# Designing a minibinder against a Pseudomonadaceae DNA-binding protein

Target, a DNA-binding protein from Pseudomonadaceae (possibly one domain of it): MGELMKKSPIGRERVGITDAARLLRVSVTELKDAIRQGKPVHGVQLPKAILIGAHYQFWLDELMAMELHQR

Starting minibinder: QSRDRIERLRREENYDDAFEALEEYLREKVAEAAARRRRGGDDDEDEYDIYALLYRIFRRLMRRVRRQRNPREAKKYLIQKIIALLLWLEQ

Modelled complex:
């Protein structure tokens, strides 16, 4: 899945919903709602969530590519 | 201050020392945040949770580095990735 898109010798990292919410500085509930409704977080569109079973995950590098500035 | 040391070691291509300095930096940040929380400080800031997450990511990637045929090259990528994440979180 993401293994064939490896861009570095250590590969890509995924984070679950709780860790993603922490990185984005929102609650888990808020993030889940944004995923379901296609809404932005802090005014920036989320990358596509990966659904594995009943759990949402995100590629870490895609979260880091969100331009969450004000800076 | 200690981030400057990590970046200097990285520029010098001293990836072994940079790797150890980065681990120490993250451990110290987790410890400082935990101590601050215990003193009844904060809580509105989830600083502890953020550094703990960074440390978990670092350790997971470190295990992958140890499995690489060329660990020195892999350490370079790990250091770059964690520094990028630190900068992203602190901006």
């Amino acid at each position: 899945m993401g293994e064939l898109m490896k861009k570095s010798p250590i590969g890509r990292e995924r984070v679950g919903i709780t860790d993603a919410a922490r990185l984005l500085r929102v609650s888990v509930t808020e993030l889940k709602d944004a995923i379901r409704q296609g809404k932005p977080v802090h005014g920036v569109q989320l990358p596509k969530a990966i659904l594995i079973g009943a759990h949402y995950q995100f590629w870490l590098d895609e979260l880091m590519a969100m331009e969450l500035h004000q800076r | 201050q200690s981030r400057d040391r990590i970046e200097r070691l990285r520029r010098e291509e001293n990836y072994d020392d940079a790797f150890e300095a980065l681990e120490e930096y993250l451990r110290e940040k987790v410890a400082e945040a935990a101590a601050r929380r215990r003193r009844g400080g904060d809580d509105d800031e989830d600083e502890y949770d953020i550094y703990a997450l960074l440390y978990r990511i670092f350790r997971r990637l470190m295990r992958r580095v140890r499995r690489q045929r060329n660990p020195r090259e892999a350490k370079k990528y790990l250091i770059q990735k964690i520094i990028a994440l630190l900068l992203w979180l602190e901006q």

All structures and outcomes below were computed rather than measured.

## Step 1: Ala74Lys + Tyr77Phe

With Ala74Lys + Tyr77Phe, predicted binding deteriorated relative to the starting design, which remained the parent sequence. On binder helix 4, Lys74 settled against the target's loop residues Pro9 and Ile10. Phe77, lacking tyrosine's hydroxyl, kept target Pro9 but let go of Ser8 and Ile10. Hydrogen bonds from binder Gln68 and Trp88 to the target backbone also disappeared, perhaps outweighing the new packing.

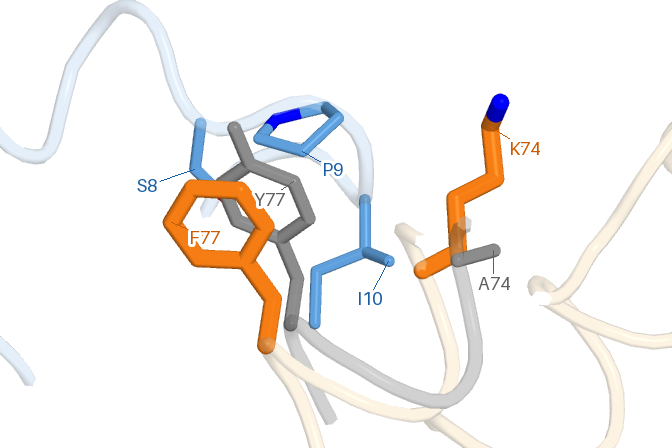
Tyr77Phe and Ala74Lys beside target Ser8, Pro9 and Ile10, with old side chains gray, new ones orange and target residues blue. Here and below, any dashes link polar atoms that lie close in one sampled model; the text goes by what most predictions agree on, which may be fewer bonds.

## Step 2: Ile50Tyr + Leu61Ile

All told, the Ile50Tyr + Leu61Ile variant was predicted to bind more weakly and was dropped. On binder helix 3, the bulkier Tyr50 leaned on target Arg22 and Arg25, while position 61 still met target Ile10. The cost may have arisen nearby, where binder Arg64 and Gln68 lost hydrogen bonds to the target loop.

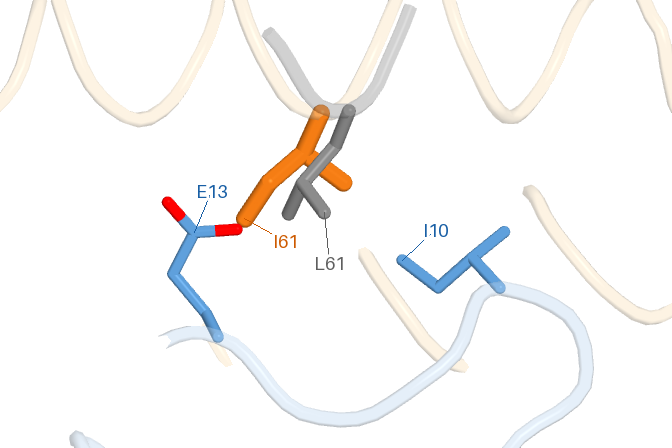
Leu61Ile near target Ile10 and Glu13.

## Step 3: Arg64Glu + Trp88Tyr

Seemingly, Arg64Glu + Trp88Tyr had lower predicted affinity than the parent sequence, which stayed. Binder Arg64 had bonded to the target loop's backbone and paired with its Glu13, while binder Trp88 lay against target Leu23, Leu63, Met64 and Leu68. Glutamate might repel Glu13, but the variant could not be positioned reliably enough to tell.

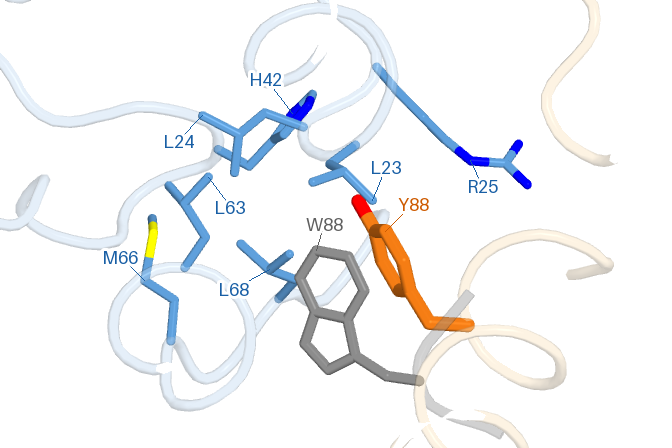
Trp88Tyr with target Leu23, Leu63 and Leu68.

## Step 4: Arg60Asn + Trp88Ile

Binding was modelled for Arg60Asn + Trp88Ile, which neither helped nor hurt and was not kept. Binder position 60 traded its salt bridge with target Glu13 for a hydrogen bond. Ile88 touched target Met64 and His69, giving up tryptophan's leucine contacts and backbone bond. The contacts do not explain why this was tolerated.

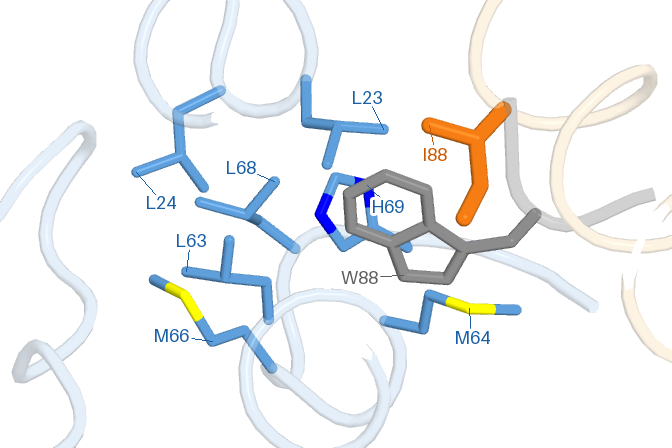
Trp88Ile among target Leu23, Met64, Leu68 and His69.

## Step 5: Arg60Asn + Glu90Gln

With Arg60Asn + Glu90Gln, predicted binding persisted essentially unchanged, and the parent sequence stood. Asn60 only grazed target Glu13, and neither residue at binder position 90 engaged the target steadily. The Arg60 salt bridge therefore looked dispensable.

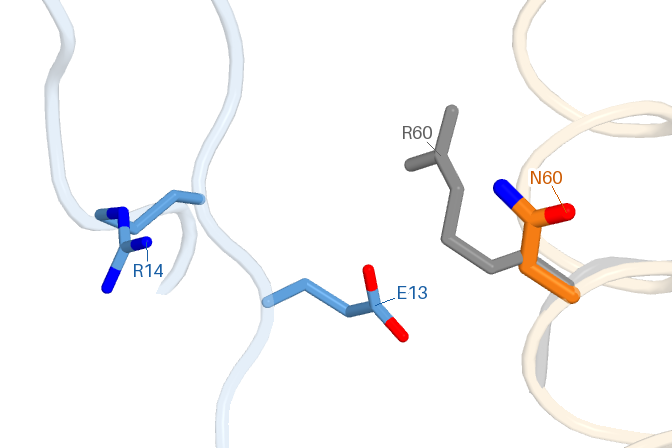
Arg60Asn beside target Glu13 and Arg14.

## Step 6: Lys81Ile + Ala84Lys

Overall, the Lys81Ile + Ala84Lys variant was predicted to bind more strongly and became the parent sequence. On helix 4, Lys81 had hydrogen-bonded to the backbone of target Gly11, whereas Ile81 nestled against target Met1, Leu4 and Met5. Ala84 had merely brushed target Met64, but the longer Lys84 reached Met1 and Leu4. Covering the target's hydrophobic N-terminus probably supplied the gain, though neither replacement was tested alone.

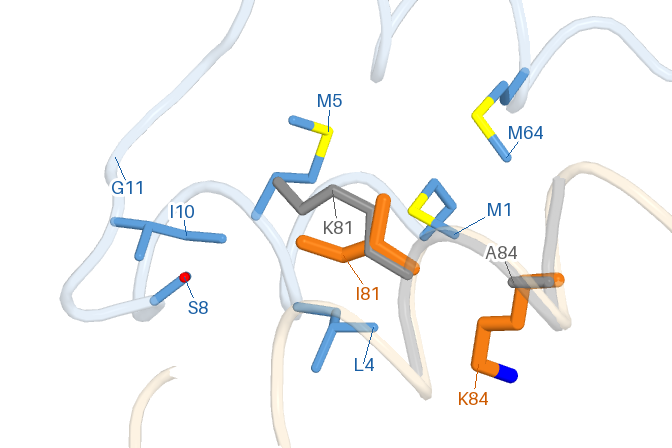
Lys81Ile and Ala84Lys with target Met1, Leu4, Met5 and Gly11.

## Step 7: Arg56Asn + Ile81Gln

The computed affinity of Arg56Asn + Ile81Gln appeared lower than that of the parent sequence, so the pair was discarded. Asn56 lost the salt bridge to target Asp19, and polar Gln81 left the target's N-terminus for Met64 as the binder shifted. Losing either the charge pair or the hydrophobic cover could account for this.

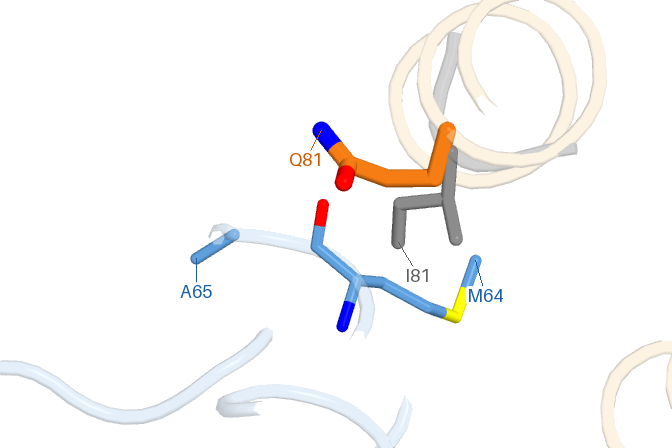
Ile81Gln near target Met64 and Ala65, with the old binder laid onto the new pose.

## Step 8: Leu53Ala + Leu89Val

Binding was evaluated for Leu53Ala + Leu89Val, which helped greatly in the prediction and was carried forward. Both leucines had rested on target Leu23. The smaller residues released it, Ala53 keeping target Asp19 and Val89 keeping a backbone hydrogen bond to target Arg25. Binder Leu54, Ile57 and Leu61 now met target Leu23, Val15 and Glu13, respectively, suggesting that less bulk let helix 3 sit more snugly.

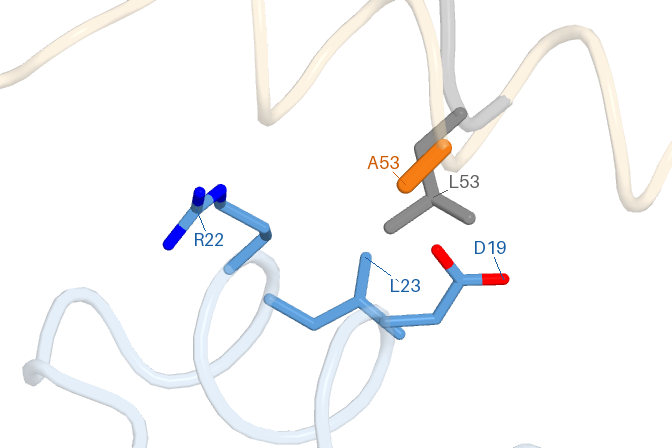
Leu53Ala facing target Asp19, Arg22 and Leu23.

## Step 9: Ile50Val + Leu78Val

With Ile50Val + Leu78Val, predicted binding improved, giving a new parent sequence. Val50 stayed on target Arg25, and Val78 closed on target Ile10, which leucine had only skimmed. Binder Ala53 gained target Arg22 and Leu23, and binder Arg60 bonded to the backbone of target Arg14. A closer fit plausibly outweighed losses such as binder Asp49's salt bridge with target Arg22.

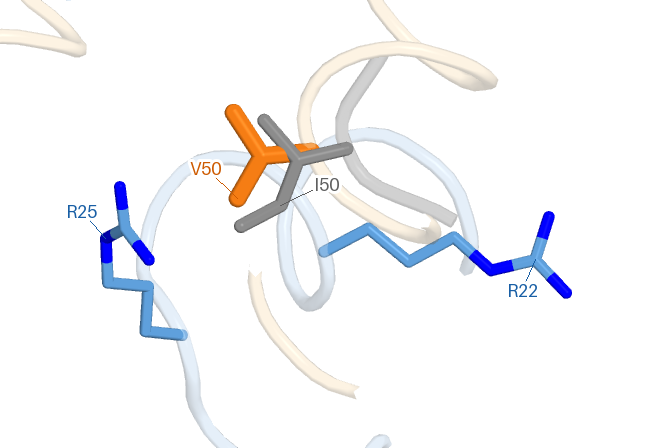
Ile50Val beside target Arg22 and Arg25.

## Step 10: Ala31Arg + Asp46Arg

All told, the Ala31Arg + Asp46Arg variant was expected to bind no differently and was set aside. Position 31, on binder helix 2, made no lasting target contact. Arg46 lay along target Arg25 and bonded to its backbone, without evident benefit.

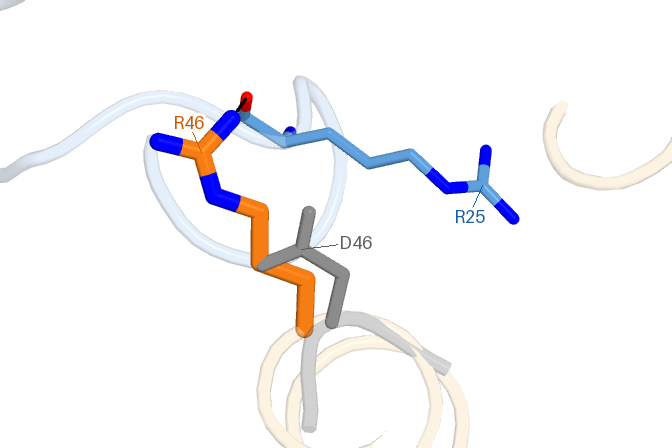
Asp46Arg next to target Arg25.

## Step 11: Val78Phe + Leu85Met

Seemingly, Val78Phe + Leu85Met had lower modelled affinity than the parent sequence, which was retained. Both helix 4 positions kept their target partners, Ile10 for position 78 and Leu60 and Met64 for position 85. Binder Arg60 lost its bond to target Arg14, but the contacts offer no clear explanation.

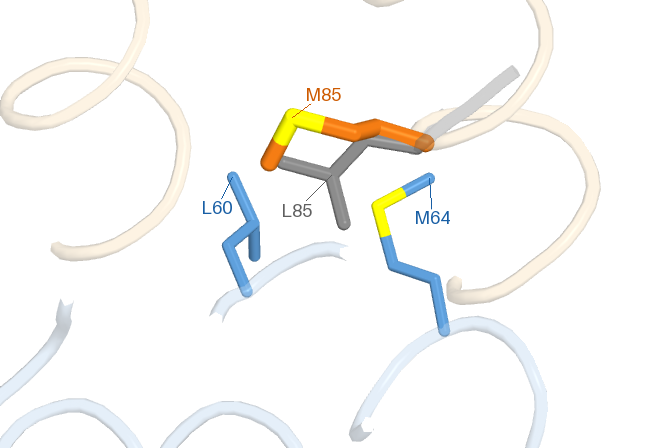
Leu85Met against target Leu60 and Met64.

## Step 12: Asp44Gly + Asp46Arg

Binding was computed for Asp44Gly + Asp46Arg, which made little difference and was not adopted. Binder position 44 stayed off the interface, and this time Arg46, like the aspartate before it, scarcely reached target Arg25.

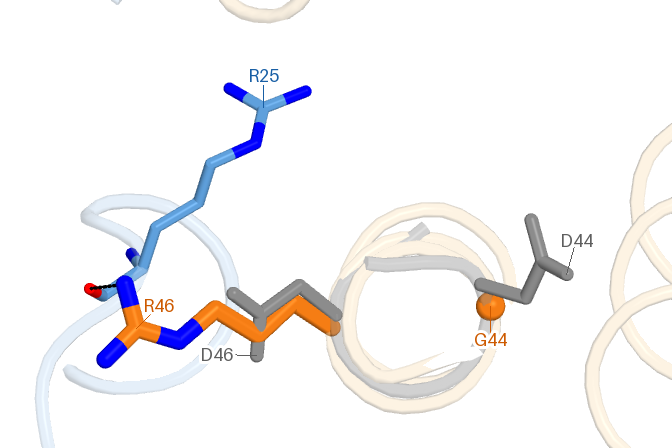
Asp46Arg and Asp44Gly with target Arg25.

## Step 13: Asp46Glu + Tyr77Trp

With Asp46Glu + Tyr77Trp, predicted binding held steady, and the parent sequence stayed. Trp77 covered the same target residues as tyrosine: Leu4, Lys7, Ser8 and Pro9. The longer Glu46 formed a salt bridge with target Arg25, and binder Asp49 paired with target Arg22. Such pairs often add little where water competes for the charges.

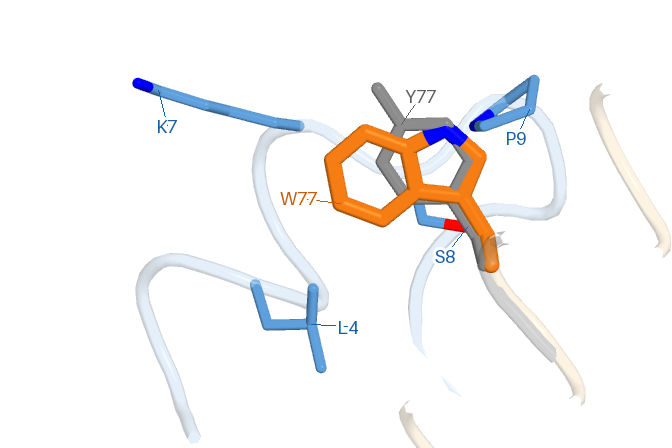
Tyr77Trp beside target Leu4, Lys7, Ser8 and Pro9.

## Step 14: Arg56Leu + Ala74Glu

Altogether, the Arg56Leu + Ala74Glu variant was predicted to bind far more weakly and was rejected. Glu74 hydrogen-bonded to target Ser8 and pressed on Pro9 and Ile10, but Leu56 forfeited the salt bridge to target Asp19. Variants lacking Arg56 or charged at position 74 had both fared poorly before, so either replacement could be responsible.

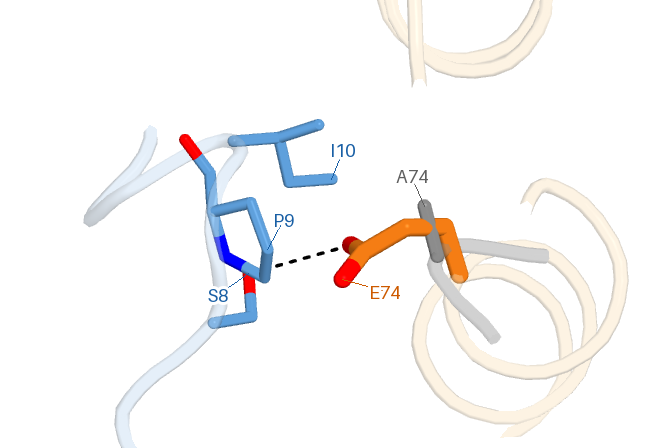
Ala74Glu near target Ser8, Pro9 and Ile10.

## Step 15: Val50Gln + Leu85Trp

The predicted affinity of Val50Gln + Leu85Trp appeared far below that of the parent sequence, and neither replacement was kept. Gln50 added a bond to the backbone of target Leu23. Trp85 left target Leu60 and spread across Leu23, Leu24, Leu63, Met64 and Leu68. Binder Arg60 lost its salt bridge to target Asp19, hinting that extra bulk disturbed the fit.

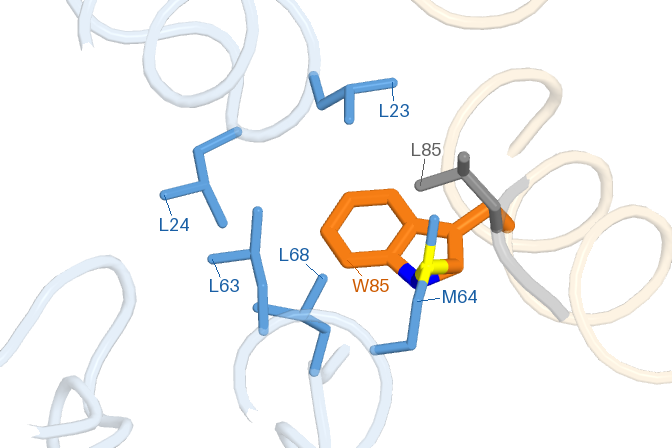
Leu85Trp among target Leu23, Leu24, Leu63, Met64 and Leu68, with the old binder laid onto the new pose.

## Step 16: Asp49Leu + Gln91Glu

Binding was modelled for Asp49Leu + Gln91Glu, which neither helped nor hurt and was left behind. Leu49 rested on target Arg22 as aspartate had, suggesting that charge was optional there. The binder's last residue remained marginal, just brushing target Arg71.

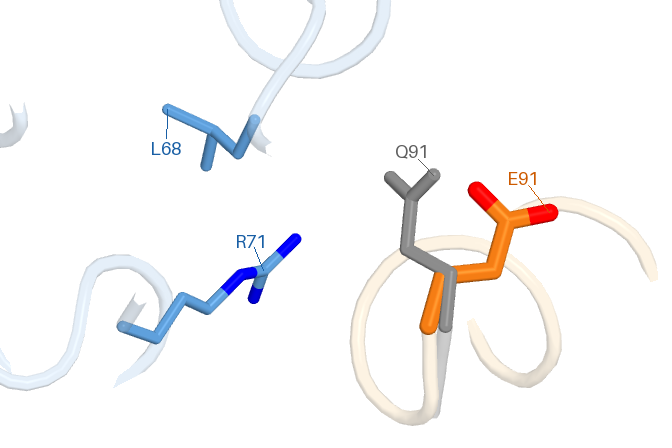
Gln91Glu near target Leu68 and Arg71.

## Step 17: Val50Gln + Trp88Leu

With Val50Gln + Trp88Leu, predicted binding deteriorated sharply, so the parent sequence stood. Gln50 gained hydrogen bonds to target Leu23 and Arg25. Leu88 kept only target Leu68, losing Leu24, Leu63, Met64 and the backbone bonds. That loss looked costly, yet Ile88 was tolerated in step 4, and Gln50 also featured in step 15, so the cause remained uncertain.

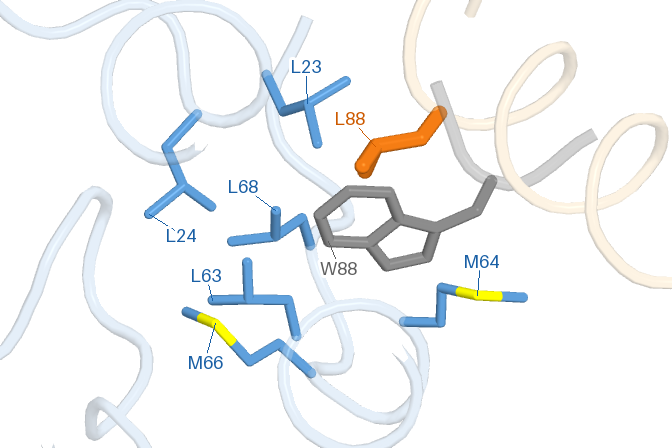
Trp88Leu among target Leu24, Leu63, Met64 and Leu68.

## Step 18: Asp46Glu + Leu61Asn

All told, the Asp46Glu + Leu61Asn variant was predicted to bind no differently and was not retained. Glu46 again paired with target Arg25, while Asn61 exchanged packing against target Ile10 and Glu13 for a hydrogen bond to Glu13. Binder Ala74 closed on target Pro9 and Ile10, possibly compensating.

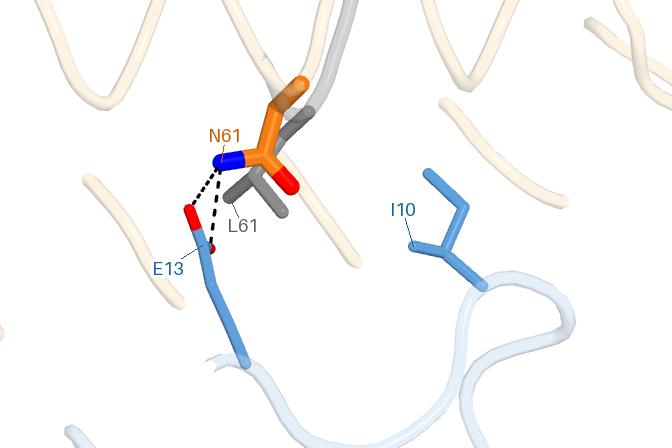
Leu61Asn beside target Ile10 and Glu13.

## What this target wants

The best design came from step 9 and was predicted to bind far better than the start. It carried Ile50Val + Leu53Ala + Leu78Val + Lys81Ile + Ala84Lys + Leu89Val.

Final sequence: QSRDRIERLRREENYDDAFEALEEYLREKVAEAAARRRRGGDDDEDEYDVYAALYRIFRRLMRRVRRQRNPREAKKYVIQIIIKLLLWVEQ

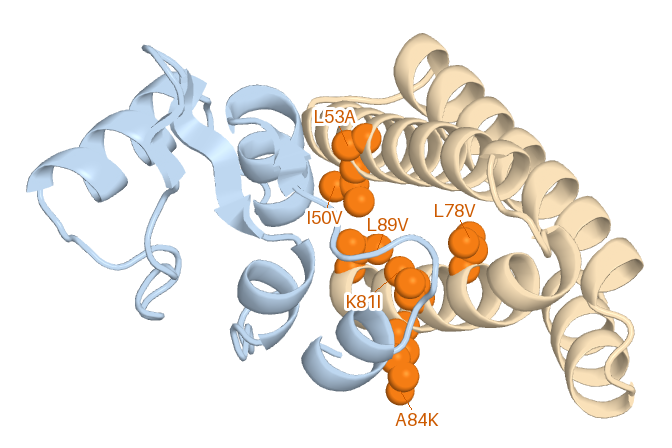
The final complex, with the target pale blue, the binder pale orange and side chains that differ from the start as orange spheres.

On binder helix 4, the predictions favored hydrophobic cover: Ile81 and the long Lys84 on the target's N-terminus, an aromatic residue at 77 by its Pro9, and Leu85 and Trp88 on the patch around its Met64. On helix 3, they favored keeping Arg56 opposite target Asp19 and Arg64 against target Glu13 and the neighboring backbone. Compact nonpolar residues suited binder positions 50, 53, 78 and 89.

Variants with larger side chains at binder positions 50, 78 or 85, a charge at 74 or glutamine at 81 fared worse, and extra salt bridges from 46 and 49 brought no evident gain. Because replacements always came in pairs, each single-position preference remains an inference.